Editing a minibinder against phosphocarrier protein HPr

The target is bacterial phosphocarrier protein HPr: MHKKTIMLNSDEGLHARPAAKFVQKANKYQSEIEIEFCGSRVNGKSIIGIMSLGAYPGENITIMANGVDEKKAVEDLINFLQSGYKEI

The starting binder is: SSKKEEAIEAVKEGDIEGFLKLVEEFDKEELEDVFDDLFEVMLESDDEEEEKALEEGIEKALKIIKEKS

Modelled complex:
């Protein structure tokens, strides 16, 4: 298992459009992916789960992955969140 | 057209109550599938009004579903 915690400091929360992009990226990895925000933990590949999380700026968000590509998955998803939902 | 296609059209038209009725009997996997398709349609839309209607409808529908769980 690999995990990383960052502060969500984008201009916007993880609303419908960035949430959809996050799930698209998460689905490219073989690892199981979970996200934790303010005590809630959801499947990072579930669009309903991500939307129910209601992540907003100013709080910590944790990405957890378990599988053969767990390190790459965490790094890529964290970069997406830190870039303000842009692909680098 | 399938129940899923009718559900997507309902969201485009702002008929969230109709959407919720159509998917009322869906299990977790079916519900996840319909939302995956809704988000895909939203992201691929060339029509700004359609995209906005989908985004607003999706968020409203998920808020109601979350409140019931």
């Amino acid at each position: 298992m690999h995990k990383k915690t960052i502060m969500l400091n984008s201009d916007e929360g993880l609303h419908a459009r960035p949430a959809a992009k996050f799930v698209q990226k998460a689905n490219k990895y073989q690892s199981e992916i979970e996200i934790e925000f303010c005590g809630s933990r959801v499947n990072g590949k579930s669009i309903i789960g991500i939307m129910s999380l209601g992540a907003y700026p100013g709080e910590n968000i944790t990405i957890m992955a378990n599988g053969v590509d767990e390190k790459k998955a965490v790094e890529d998803l964290i970069n997406f969140l830190q870039s303000g939902y842009k692909e680098i | 057209s399938s129940k899923k296609e009718e559900a997507i059209e309902a969201v485009k038209e702002g008929d969230i109550e109709g959407f919720l009725k159509l998917v009322e009997e869906f299990d977790k996997e079916e519900l996840e599938d319909v939302f995956d398709d809704l988000f895909e349609v939203m992201l691929e839309s060339d029509d700004e009004e359609e995209e906005k209607a989908l985004e607003e409808g999706i968020e409203k529908a998920l808020k109601i579903i979350k409140e019931k769980s």

All structures and binding effects described here are computed, and none is measured.

Round 1 is p.Glu24Lys. One would expect this variant to bind HPr more weakly than the parent sequence, the best design so far. Binder position 24, on helix 2, has no lasting contact with the target as either glutamate or lysine. Elsewhere, binder Leu31, Glu32 and Leu43 lose their packing against target Ile48, Ser46 and Arg17, respectively. The charge reversal may act indirectly, but the contacts do not show how. The edit is dropped.

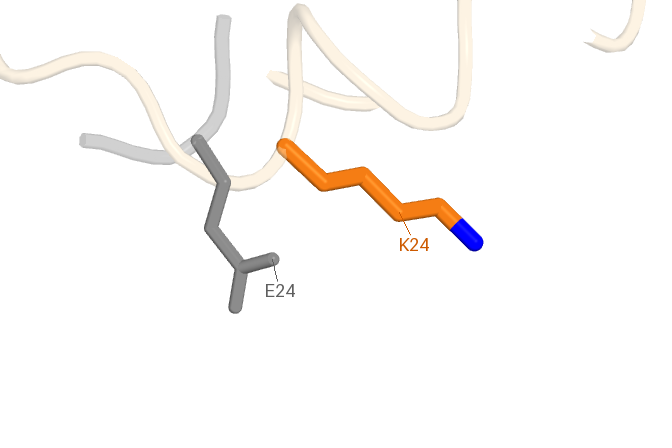
The p.Glu24Lys site, with the old side chain gray and the new one orange; target residues, blue in close-ups, are too distant to appear. Throughout, dashed lines are the polar contacts of just the one model drawn; the description keeps to bonds found in a majority of the models.

In round 2, the p.Met42Leu variant shows reduced predicted binding. Binder residue 42, on helix 3, rests against target Arg17 before and after, but the same three packing contacts disappear as in round 1. Both side chains are hydrophobic, so shape may matter here: flexible, unbranched methionine perhaps lies along the arginine more easily than leucine. Met42 stays.

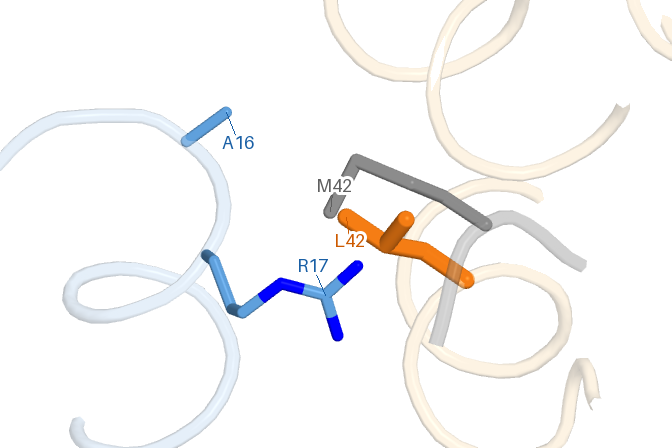
The p.Met42Leu edit beside target Ala16 and Arg17.

Round 3 is p.Glu32Arg + p.Phe35Tyr. Given these edits, modelled binding drops sharply. On helix 3 of the parent sequence, Glu32 hydrogen-bonds to target Ser46 and the Ile47 backbone, and both edited residues lie against target Ile48. The variant cannot be placed reliably, so its contacts are unknown. Arginine cannot replace glutamate as a hydrogen-bond acceptor, and tyrosine brings a hydroxyl toward a nonpolar surface; either could contribute. Neither is kept.

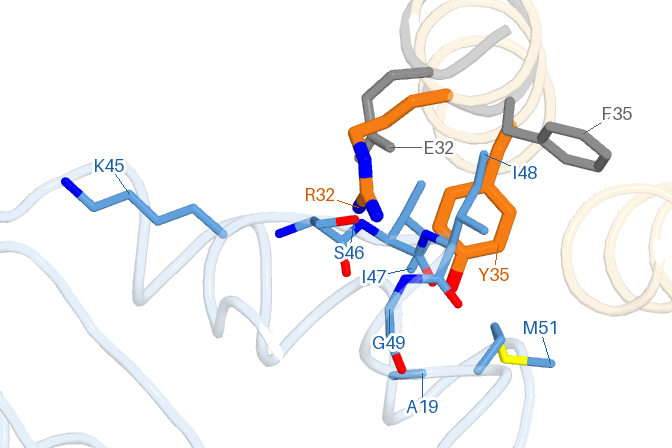
The p.Glu32Arg + p.Phe35Tyr variant laid onto the parent pose, near target Ser46, Ile47, Ile48 and Met51.

Round 4 puts p.Glu55Ile + p.Glu59Trp on the binder: predicted binding is far down against the parent sequence. Both glutamates sit on helix 4, where Glu55 hydrogen-bonds to target His15 and Glu59 to the backbone of target Ala16. No dependable arrangement emerges for the variant. Replacing two acceptors with hydrophobic side chains, one very bulky, plausibly leaves these polar groups without partners. The pair is discarded.

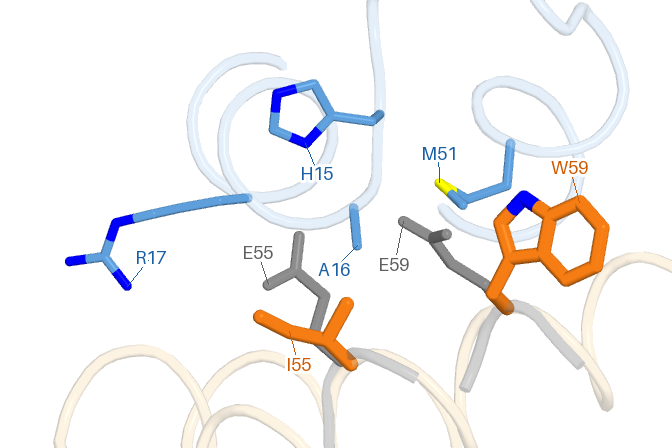
The p.Glu55Ile + p.Glu59Trp variant laid onto the parent pose, with target His15, Ala16, Arg17 and Met51.

In round 5, with p.Phe39Val + p.Leu62His in place, the binder is predicted to bind much better. On helix 3, Phe39 spans target Ala16, Ala20, Ile47 and Met51, whereas Val39 reaches only Ile47. On helix 4, His62 keeps leucine's packing against target Ile48 and Met51, and adds hydrogen bonds to Ser52 and the Ile48 backbone.

The surroundings shift too. Binder Phe35 gains target Ile47 and Met51, and binder Ile58 gains Ala16, while binder Leu31 leaves Ile48 and Glu32 leaves Ser46. The smaller valine may let its neighbours settle onto HPr while histidine anchors helix 4, though this round cannot separate the two. Both edits enter the parent sequence.

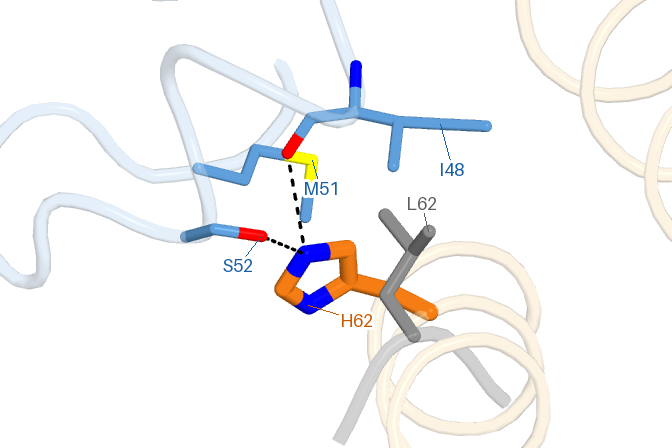
The p.Leu62His edit with target Ile48, Met51 and Ser52.

Round 6 is p.Asp36Tyr. Relative to the parent sequence, it makes the design a better predicted binder. Asp36, on binder helix 3, has no stable partner on HPr, but Tyr36 lies against target Ile47 and Ile48. An aromatic ring probably covers these hydrophobic side chains in a way that a short carboxylate cannot. The edit is carried forward.

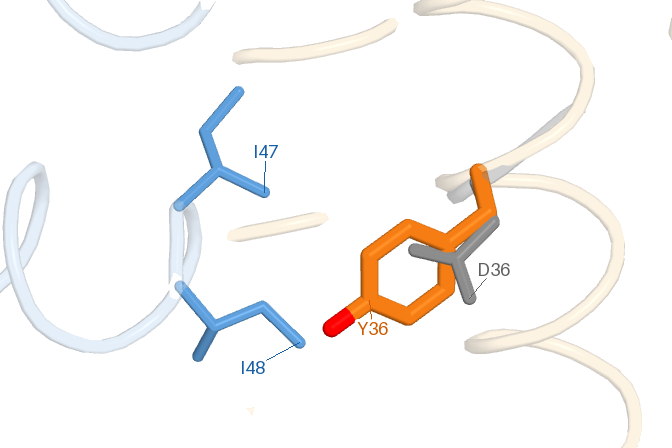
The p.Asp36Tyr edit beside target Ile47 and Ile48.

Round 7 is p.Leu43Ala. One would expect this variant to bind far more weakly than the parent sequence. Leu43, on binder helix 3, sits against target Ala20 and Gln24, while alanine only grazes Gln24. A methyl group appears too short to fill the space between the binder and this target helix. Leu43 is retained.

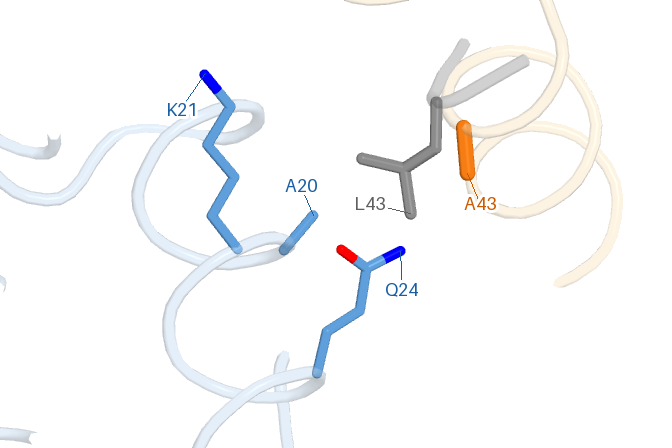
The p.Leu43Ala edit with target Ala20, Lys21 and Gln24.

In round 8, the p.His62Leu variant shows reduced computed binding. Leucine, restored on helix 4, still meets target Ile48 and Met51 but cannot make histidine's hydrogen bonds, and binder Lys66 slips off target Ser52. This reversal isolates position 62 and supports a contribution from histidine in round 5, probably through its polar ring nitrogens. His62 stays.

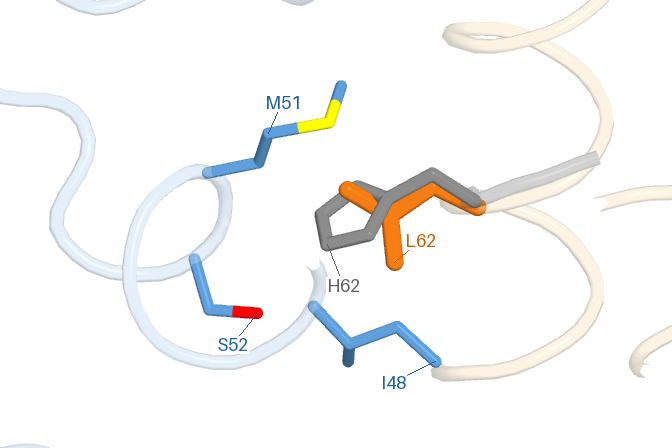
The p.His62Leu edit facing target Ile48, Met51 and Ser52.

Round 9 is p.His62Met, and with it predicted binding drops. Methionine touches the same target residues as histidine, Ile48, Met51 and Ser52, but without the hydrogen bonds, and binder Lys66 again loses Ser52. Taken with leucine, this suggests that covering the patch does not make up for leaving its polar groups unpaired. The parent sequence is unchanged.

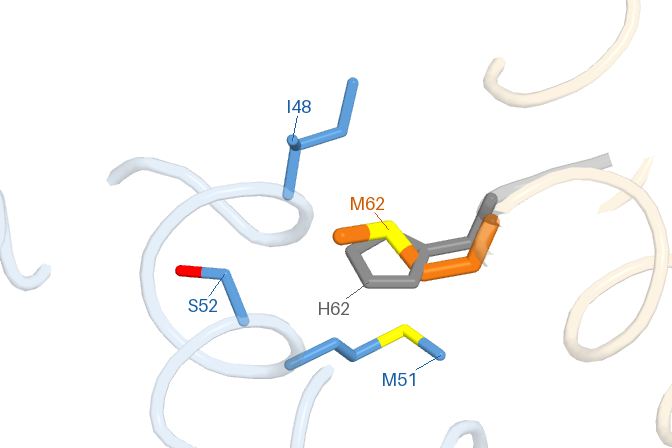
The p.His62Met edit facing target Ile48, Met51 and Ser52.

Round 10 puts p.Met42Gln + p.Ile65Val on the binder: modelled binding is far down. Where Met42 rests on target Arg17, the more polar glutamine only brushes Ala16 and Arg17. On helix 4, the shorter valine loses Ile65's contact with target Ile48. Binder Glu32 regains its original hydrogen bonds, but Phe35 loses target Ile47 and Met51, and Tyr36 loses Ile47. Thinner hydrophobic packing is a likely cause, with each edit's share unknown. Both are dropped.

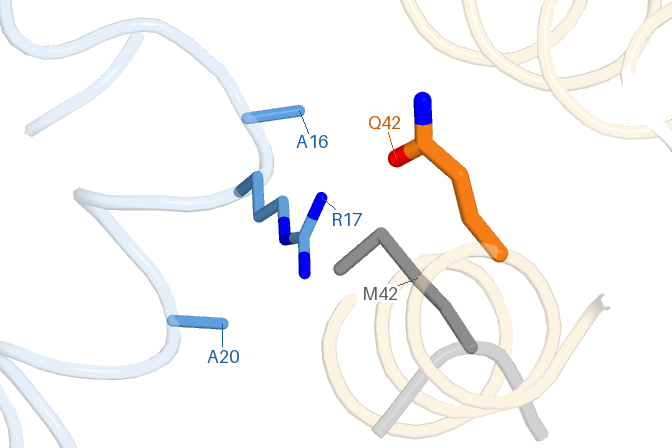
The p.Met42Gln edit near target Ala16, Arg17 and Ala20.

In round 11, with p.Met42Trp + p.Ile58Trp in place, the binder is expected to bind much worse. In the parent sequence, Met42 contacts target Arg17, and Ile58, on helix 4, contacts target Ala16 and Met51. The variant's position on HPr is too uncertain to read. Two indole rings may be more than this closely fitted region can hold, and neither is kept.

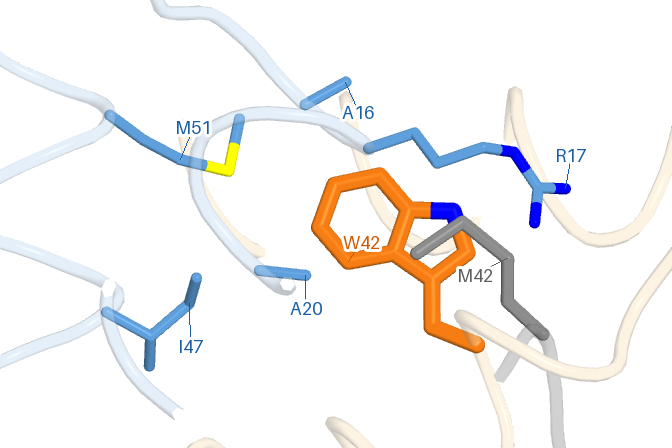
The p.Met42Trp edit among target Ala16, Arg17, Ala20, Ile47 and Met51.

Round 12 is p.Lys66Ile. Relative to the parent sequence, it yields a better predicted binder. Lys66, near the end of binder helix 4, leans on target Ser52, whereas isoleucine only skims Ile48 and Ser52. The contacts do not explain the gain, although removing a flexible, charged side chain beside a hydrophobic patch might help. Ile66 joins the parent sequence.

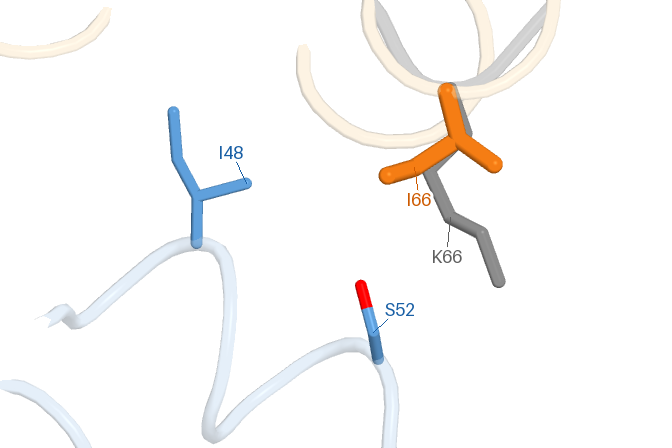
The p.Lys66Ile edit beside target Ile48 and Ser52.

Round 13 is p.Glu32Leu. One would expect this variant to bind about as tightly as the parent sequence. By now, binder Glu32 on helix 3 simply lies against target Ile48, without its early hydrogen bonds, and leucine makes a fainter contact there. The carboxylate therefore seems to contribute little in this arrangement. With no gain, Glu32 stays.

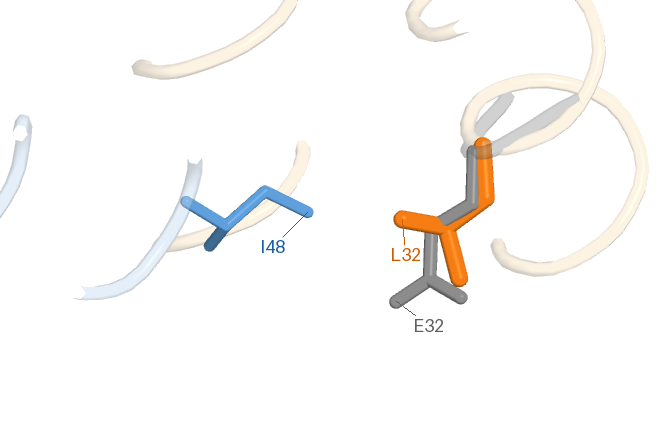
The p.Glu32Leu edit next to target Ile48.

Round 14 is p.Glu51Phe + p.Glu59Gln, both on helix 4. Given these edits, computed binding falls steeply. Phe51 lies against target Arg17 but gives up glutamate's salt bridge to it. Gln59 loses the hydrogen bond to the target Ala16 backbone and just reaches His15. Binder Glu55 also loses its bond to the Arg17 backbone, while Leu43 and Ile58 part from target Gln24 and Ala16, respectively. Removing both charges seems to loosen this whole side of the interface. The pair is discarded.

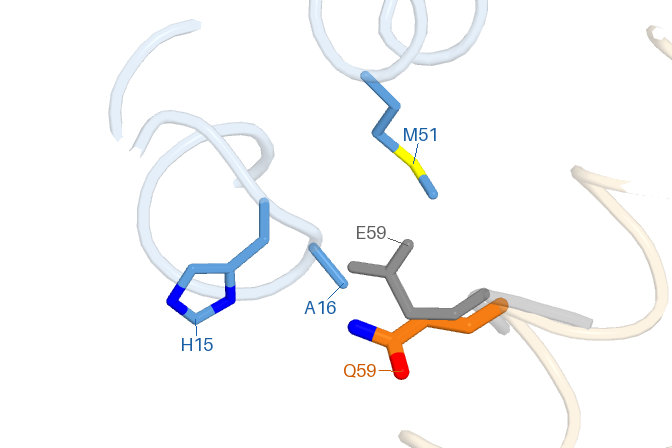
The p.Glu59Gln edit with target His15, Ala16 and Met51.

Round 15 puts p.Met42Asp + p.His62Trp on the binder: predicted binding is far below that of the parent sequence. No trustworthy placement is found, so only the old contacts offer clues. Aspartate puts a short, charged group where Met42 covers target Ala16 and Arg17, and tryptophan may be too large to reproduce His62's bonds to target Ser52 and the Ile48 backbone. Neither edit is carried forward.

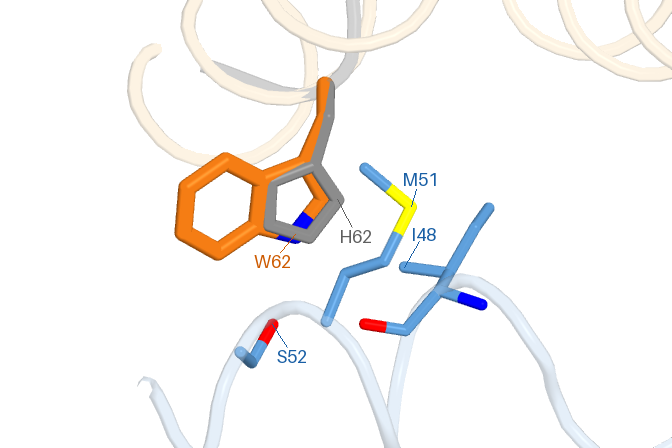
The p.His62Trp edit, with the variant laid onto the parent pose, near target Ile48, Met51 and Ser52.

In round 16, with p.Met42Trp + p.His62Trp in place, the binder is modelled to bind much worse. It also sits differently on HPr. Binder residue 42 leaves target Ala16 and Arg17 for Ile48, Met51 and Ser52, the patch that His62 otherwise holds, while Trp62 moves to target Ala20, Val23, Gln24 and Ile47. Both large rings find surfaces, but apparently at the expense of the original fit and histidine's hydrogen bonds. The parent sequence stands.

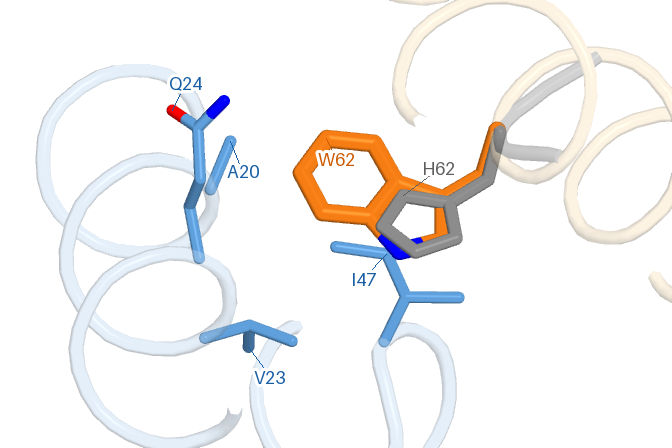
The p.His62Trp edit, with the old binder laid onto the new pose, near target Ala20, Val23, Gln24 and Ile47.

Round 17 is p.Tyr36His + p.Met42Phe. Relative to the parent sequence, these helix 3 edits make a poorer predicted binder. The smaller, more polar His36 keeps only a trace of tyrosine's contact with target Ile47 and Ile48. Phe42 stays on target Arg17 but trades Ala16 for Ala20, and binder Glu55 loses its bond to the Arg17 backbone. Reduced cover at 36, a rigid ring at 42, or both could be responsible. Both are dropped.

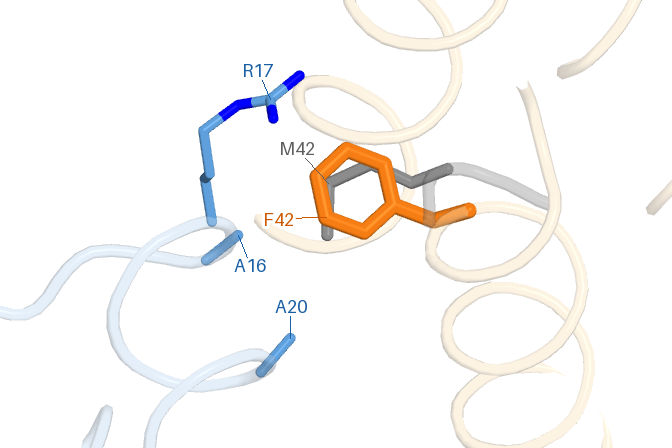
The p.Met42Phe edit with target Ala16, Arg17 and Ala20.

In round 18, the p.Ile58Met variant shows reduced predicted binding. Ile58, on binder helix 4, bridges target Ala16 and Met51; methionine keeps only Ala16, and binder Glu55 again loses its backbone hydrogen bond. Compact, branched isoleucine probably fills this gap better than a long, flexible chain. Ile58 is retained.

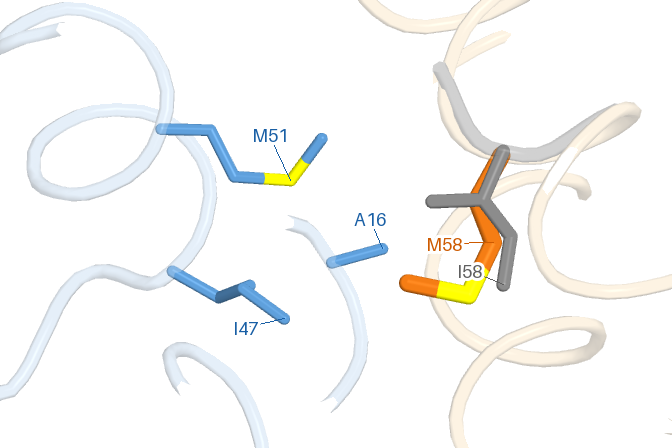
The p.Ile58Met edit among target Ala16, Ile47 and Met51.

Round 19 is p.Glu32Met + p.Glu51Arg, and with these edits computed binding drops. Met32, on helix 3, rests on target Ile48 as glutamate does. On helix 4, Arg51 replaces the salt bridge to target Arg17 with a nearby positive charge. Repulsion is a reasonable explanation, though neither edit is tested alone. The pair is not kept.

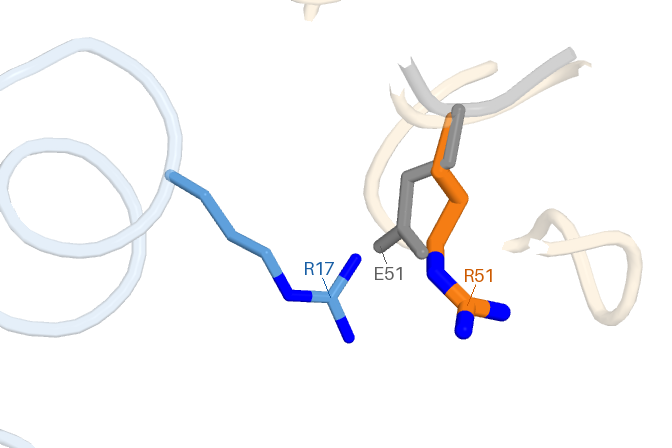
The p.Glu51Arg edit beside target Arg17.

The best design overall carries p.Asp36Tyr + p.Phe39Val + p.Leu62His + p.Lys66Ile. It is predicted to bind far better than the starting binder, and its interface is modelled with confidence.

Its sequence is: SSKKEEAIEAVKEGDIEGFLKLVEEFDKEELEDVFYDLVEVMLESDDEEEEKALEEGIEKAHKIIIEKS

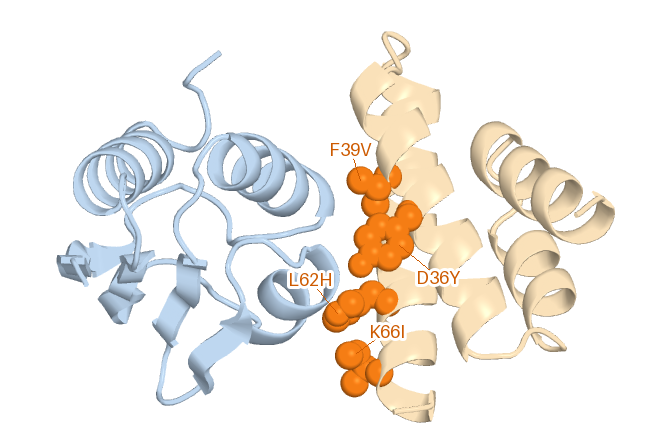
The final complex, with HPr pale blue, the binder pale orange and the side chains that differ from the start as orange spheres.

The predictions favor a binder that covers HPr's hydrophobic patch of Ile47, Ile48 and Met51 and pairs with the polar groups on either side. Binder Phe35 and Tyr36 supply aromatic cover, supported by the branched Val39, Ile58 and Ile65, although valine's own benefit is never isolated. At binder position 62, histidine is favored over leucine and methionine, probably because it both packs and hydrogen-bonds to target Ser52 and the Ile48 backbone. Isoleucine is favored over lysine at 66 for unclear reasons, and position 32 accepts leucine as readily as glutamate.

Around target Ala16, Arg17, Ala20 and Gln24, the predictions favor methionine at binder position 42 and the reach of leucine at 43. They also favor keeping the binder's glutamates, though these are edited only in pairs of edits: Glu51 for the salt bridge to Arg17, and Glu55 and Glu59 for hydrogen bonds to the target backbone. They argue against shortening Leu43, removing or reversing negative charge near target Arg17, and crowding the interface with tryptophan, which appears only in double edits with much weaker predicted binding.